Researcher: The target is a DNA methylase family protein: MELELNKIYNEDCLEGMKKIPDNSIDLIVTDPPLHQNEKPLDLIKQCIMKHSNKGDVVLDGFIGSGTTAIACMSINRNYIGFELDEEYYNLASERIEKHKEILNNENDNTGTTR

The starting minibinder is: MSEENKEAVAYTLKVMEEEKKLAKPGAKQIFSLRKKSEAGNILKDLAIENGIVDELVYVQFDPSGEDAYWVIVIGADKGEKVKELREKVLAM

Structure prediction before any mutation:
Amino acid sequence: MELELNKIYNEDCLEGMKKIPDNSIDLIVTDPPLHQNEKPLDLIKQCIMKHSNKGDVVLDGFIGSGTTAIACMSINRNYIGFELDEEYYNLASERIEKHKEILNNENDNTGTTR
Amino acid sequence: MSEENKEAVAYTLKVMEEEKKLAKPGAKQIFSLRKKSEAGNILKDLAIENGIVDELVYVQFDPSGEDAYWVIVIGADKGEKVKELREKVLAM
């Protein structure tokens, strides 16, 4: 069994979680299929900050459009996410890649490259 | 409780049970549920009734309350209770 951080997987979370070692997750954020809309990024950030530390691993079995992943990236947490729906998985993947570019550009623009 | 809501709540509880097996001792489980979600409110009420909620927070983003959520924190030591709750739901 293996653990890959900072990735989302296009598969059923019950099957995907079999690849995650027991006792390896620091915080679980669940966005169950019981709601109709994407949750606010600021709400999710605050919840994760309150209940975890920098470098901690956050699992979200219902990643949806990727809000948990974006929150984790913004506040220095690691994440693992699952999304069965290919359309939502593709949207989340695109969002994550765009956010990585934003973070890289901020680092490049701080003047530390000299 | 409608059969559709029962199935949604039971599936969510199954995922929560499996997630808890992966969690370190002391790890919490957080979920947020729209105020308008019928299945979400059923899950919230069952979790409260069965003593697995460590923290319950109401969050409202607009004056009307139409864009509002419950944030529910499930205690780290509640994995067996989550399993029992799922079994109760399936028996309903």

How does it sit?

Modeller: Structures and outcomes here all come from computation, not measurement. The binder's first helix lays V15, E19 and L22 against a hydrophobic patch that includes target L14, M17 and I20. Its first strand pairs through I30 with the backbone of target I28 and T30, while later strands cover the target helix bearing L43 and C47. Binder K24 and E55 form salt bridges with target D26 and K50, respectively. Each trial modifies the best design so far, called the reference.

Researcher: With E18D and K24F, is binding tightened or loosened?

Modeller: Loosened, by the prediction. Binder D18 keeps the helix's contact with target L14, but F24 in the following loop cannot form the salt bridge to target D26. That is a plausible cause, though neither substitution is tested alone.

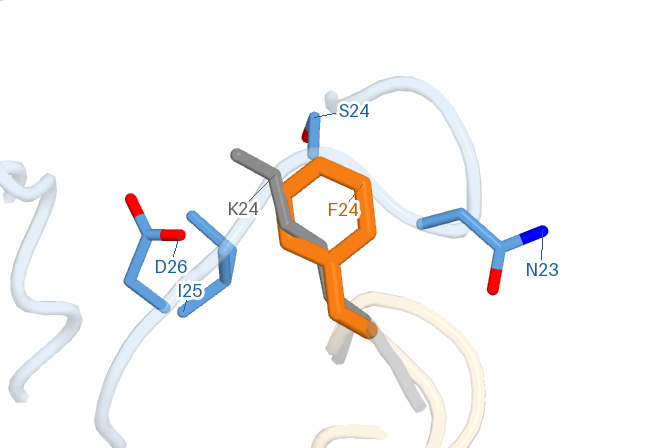
K24F beside target N23, S24, I25 and D26, with the old side chain gray, the new one orange and target residues blue. Dashes in these pictures mark polar contacts in a single prediction; the text follows the consensus of the predictions, so the two can differ.

Researcher: Is A8V affinity-enhancing, affinity-reducing or neutral?

Modeller: Neutral, as modelled. On the first helix, valine rests against target L34, which alanine only grazes, but the added contact brings no clear benefit.

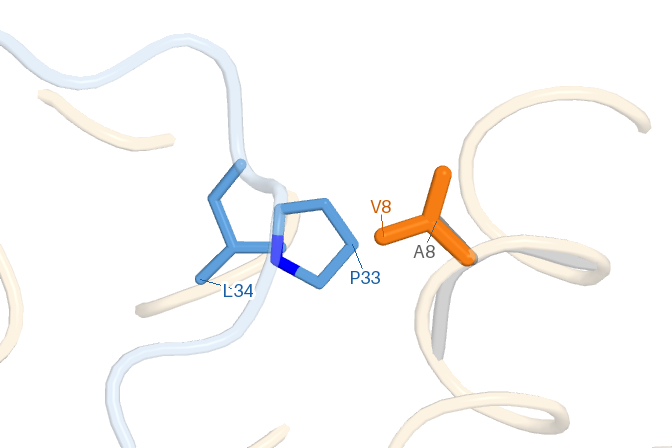
A8V near target P33 and L34.

Researcher: Is L22N likely to hurt the interaction?

Modeller: No, it is predicted to stay about the same. At the helix's end, asparagine hydrogen-bonds to the backbone of target M17 and I20, perhaps offsetting the loss of leucine's hydrophobic contact with that methionine.

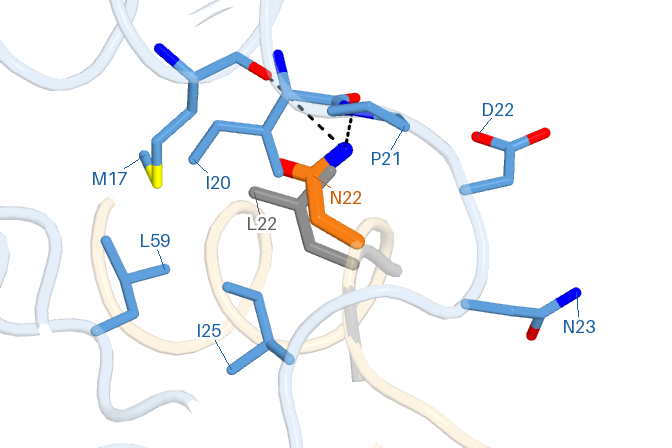
L22N with target M17, I20 and N23.

Researcher: Do K21T and E55P sacrifice binding strength?

Modeller: Yes, predicted strength falls. Helix position 21 hardly reaches the target either way. Proline removes the salt bridge to target K50, and binder F61 leaves target L43. Lacking a backbone NH, proline may also unsettle the binder's second strand.

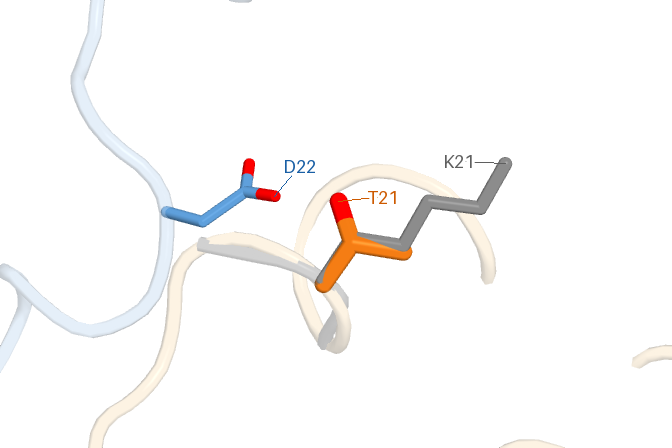
K21T near target D22.

Researcher: Is the variant with K28N and I30L tighter or looser than the reference?

Modeller: Neither; computed affinity is similar. Binder N28 adds a hydrogen bond from the loop to target H51, and binder L30 keeps the strand pairing while reaching target V29. Binder F61 and Y69 lose target L43, possibly cancelling those gains.

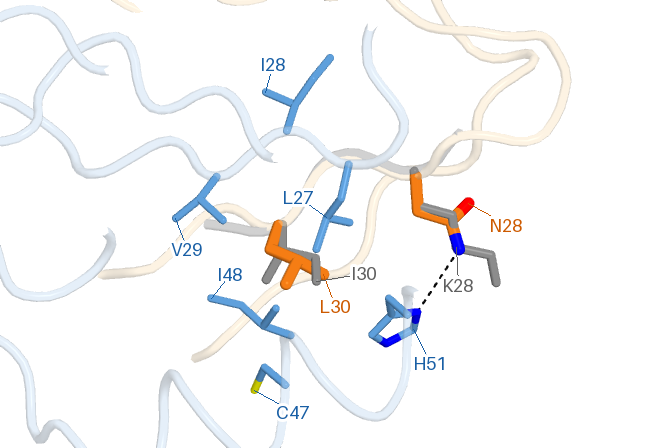
I30L and K28N with target I28, V29, C47 and H51.

Researcher: Does F31L tighten or loosen binding?

Modeller: It tightens predicted binding, so this variant becomes the reference. Both side chains lie against target T30 from the first strand, and the contacts do not explain the gain. The smaller leucine may simply fit more comfortably.

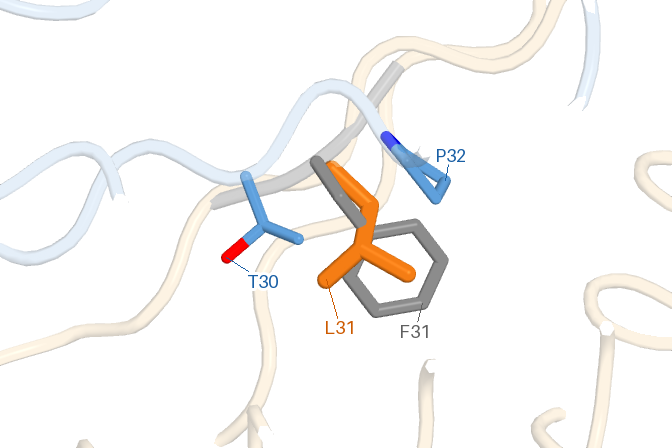
F31L beside target T30 and P32.

Researcher: How would you classify K21S with A23L?

Modeller: Neutral in predicted affinity. Both positions go from glancing to real contact: binder S21 hydrogen-bonds to target D22, and loop residue L23 meets target I25, L27 and I28. However, binder E19 loses its hydrogen bonds to target T30 and G61.

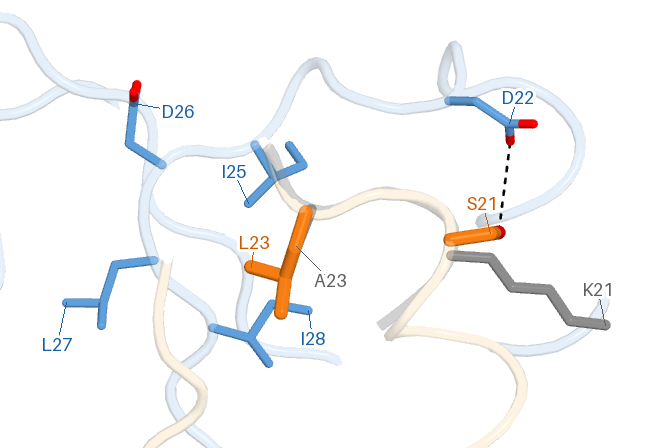
A23L and K21S with target D22, I25, L27 and I28.

Researcher: Are K14Y and Y69N likely to hurt?

Modeller: No, the modelled interaction holds about level. Binder Y14 touches target L14 as lysine does. On the third strand, binder N69 largely gives up tyrosine's packing against target P40 and L43, while small gains around the first strand may compensate.

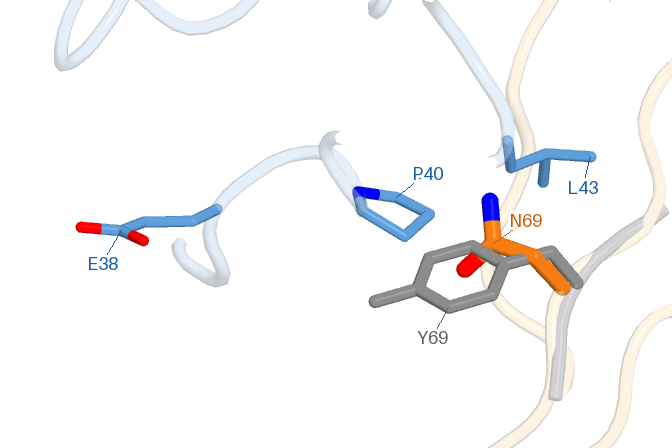
Y69N near target E38, P40 and L43.

Researcher: Does A23Y sacrifice binding strength?

Modeller: Yes, the predicted loss is large. Tyrosine presses on target I28, which alanine only brushes, and binder E19 loses its contacts with target T30, L59 and G61. The A23L variant loses the same E19 hydrogen bonds without penalty, so the likelier problem is a ring too bulky for this loop.

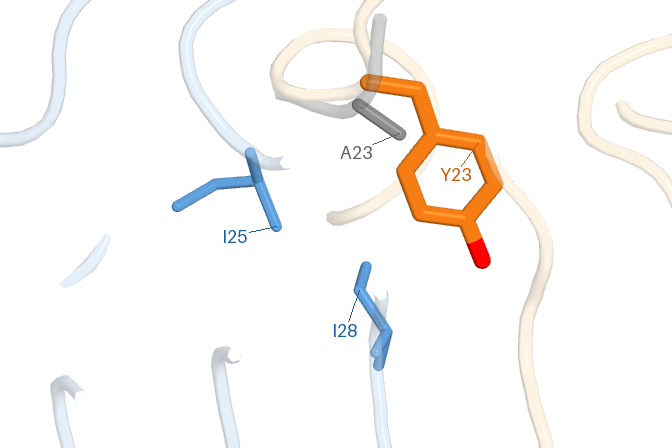
A23Y beside target I25 and I28.

Researcher: Do V15S, K24G, Q29D and E55K make a tighter or looser binder?

Modeller: Far looser, by prediction. The variant has no reliable placement, so its contacts are unknown. In the reference, binder V15 sits against target C13, L14 and F62, binder Q29 meets target I28, and binder K24 and E55 supply salt bridges. Removing hydrophobic packing and charge pairing together probably costs too much.

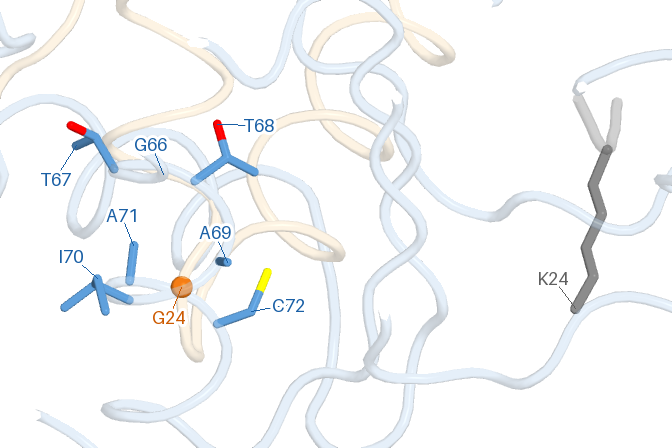
K24G, with the variant laid onto the earlier design's pose and target G66 through C72 drawn.

Researcher: With E19Q, L31V, E55K and F61Y, is binding tightened or loosened?

Modeller: Seemingly neither, as computed. Binder Q19 keeps glutamate's packing and hydrogen bonds, suggesting that charge is unnecessary there. Binder V31 only skims target T30, and binder Y61 keeps target P40 but loses L43. The salt bridge to target K50 also goes, so it appears dispensable in this combination.

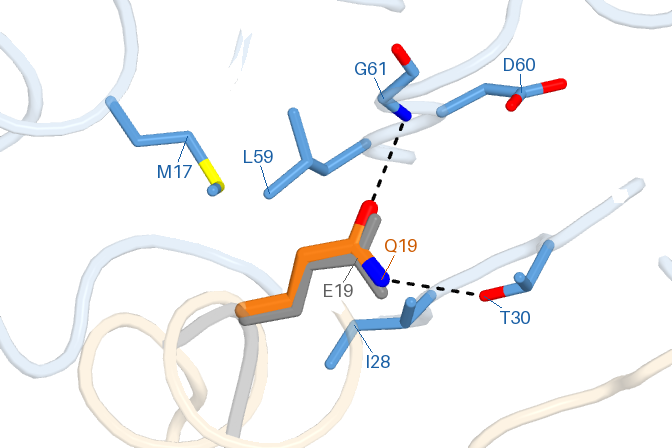
E19Q among target M17, I28, T30, L59 and G61.

Researcher: Is L22I with R34D affinity-enhancing, affinity-reducing or neutral?

Modeller: Predicted to be neutral. Binder I22 extends its packing to target I25 and L59 but loses a backbone hydrogen bond to the former. On the first strand, binder D34 trades target H35 for Q36 and hydrogen-bonds to target N37. These exchanges seem to balance.

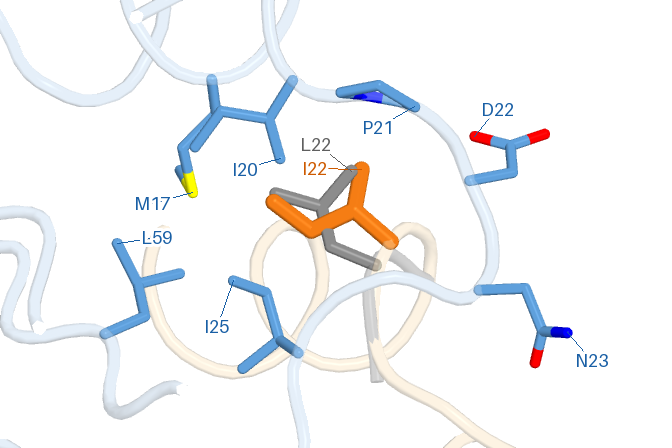
L22I among target M17, I20, I25 and L59.

Researcher: Would I30L and S32I hurt the interaction?

Modeller: No, they are expected to help, and both join F31L in the reference. Binder L30 keeps isoleucine's contacts. Binder S32 has only marginal contacts in the F31L design, whereas I32 makes a backbone hydrogen bond with target T30. Isoleucine favors strand geometry and may extend the pairing, though its effect is not isolated.

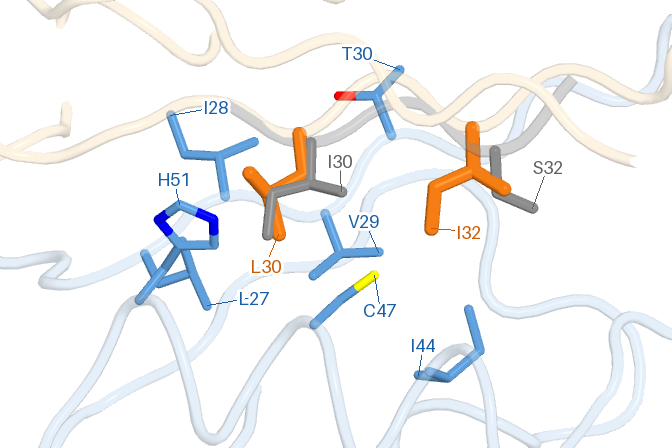
I30L and S32I with target I28, T30, I44 and C47.

Researcher: Do E19A, L22I, L30I and R34D sacrifice strength?

Modeller: No, modelled strength is roughly preserved. Binder A19 retains only target I28, binder I22 loses backbone bonds to target S24 and I25, and binder D34 loses target N37. Position 30 keeps its contacts. New packing by binder M16 and A23 against the target's strand may make up the difference.

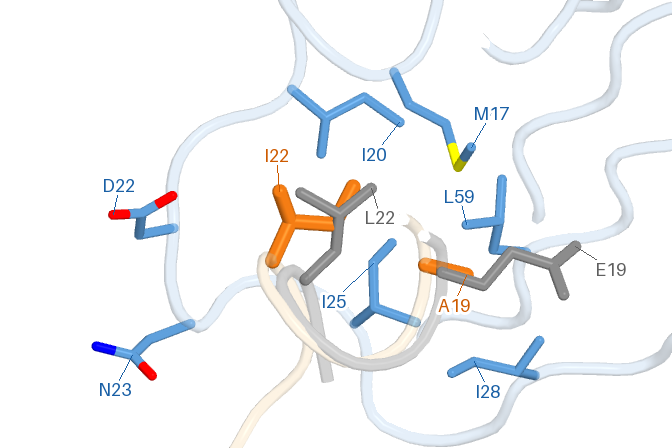
L22I and E19A with target M17, I20, I28 and L59.

Researcher: Is the variant with Y11I, E18K, K20Y and K24F tighter or looser?

Modeller: Much looser in the prediction. Binder I11 loses target F62 and scarcely reaches target L14, while binder Y20 makes only fleeting contact. Binder K18 and F24 have no stable partners, so the salt bridge to target D26 disappears. The helix and loop seem to lose their hold together, with no single substitution identifiable as the cause.

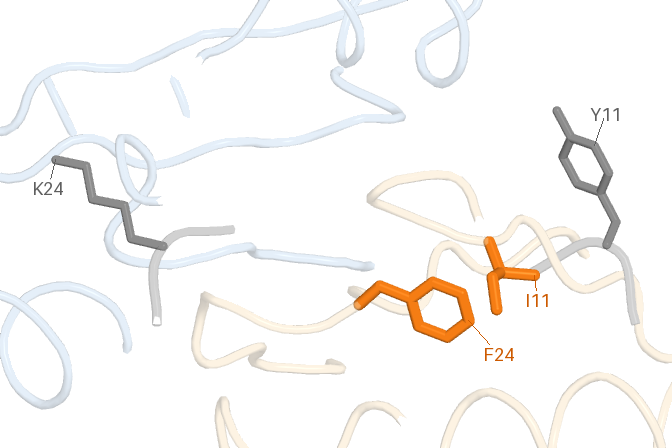
K24F and Y11I, with the old binder laid onto the new pose and no target residue close enough to draw.

Researcher: With A23G, L30V, I32L and R34D, is binding tightened or loosened?

Modeller: Tightened, as modelled, and all four are carried forward. Binder L32 keeps the backbone bond to target T30 and now reaches target I44. Binder V30 gives up target L27 but stays paired. Binder G23 remains peripheral, and binder D34 keeps target H35 while losing N37. Leucine's added hydrophobic contact could contribute, but the gain belongs to the set.

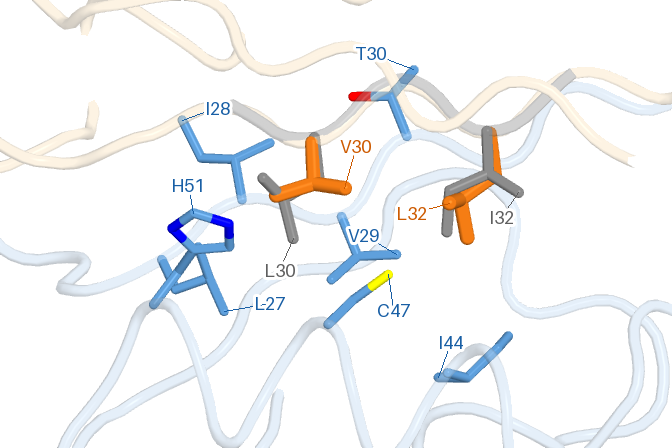
L30V and I32L with target L27, T30, I44, C47 and H51.

Researcher: Which design comes out best overall?

Modeller: The one carrying A23G, I30V, F31L, S32L and R34D relative to the start, with far better predicted binding: MSEENKEAVAYTLKVMEEEKKLGKPGAKQVLLLDKKSEAGNILKDLAIENGIVDELVYVQFDPSGEDAYWVIVIGADKGEKVKELREKVLAM

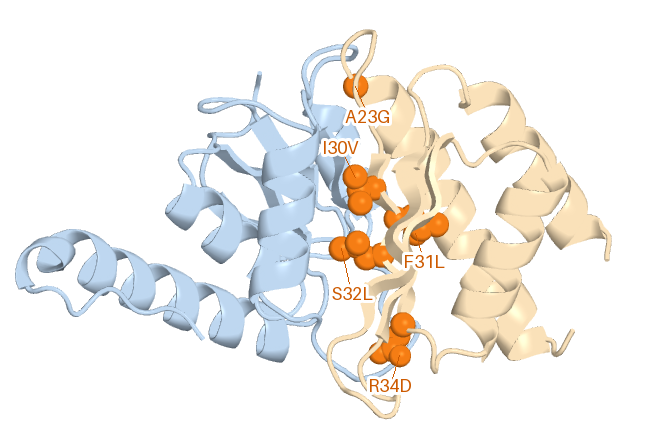
The final complex, with the target pale blue, the binder pale orange and side chains that differ from the start as orange spheres.

Researcher: What does this target want from a binder?

Modeller: The predictions favor a binder strand paired with target I28 and T30 and lined with aliphatic side chains. Binder position 30 accepts isoleucine, leucine or valine against target C47 and H51. Position 31 does better with leucine than phenylalanine, the only gain traced to a single substitution, and the leading designs have isoleucine or leucine at 32.

They also favor keeping the binder's hydrophobic Y11 and V15 against target L14 and F62, and its positive K24 beside target D26. Every variant replacing these fares worse, although always with other substitutions present. Binder positions 19, 22 and 34 are more forgiving.

Avoid a bulky ring at binder position 23, and probably proline at strand position 55. Added contacts alone are a poor guide, since several variants gain them without improving predicted binding.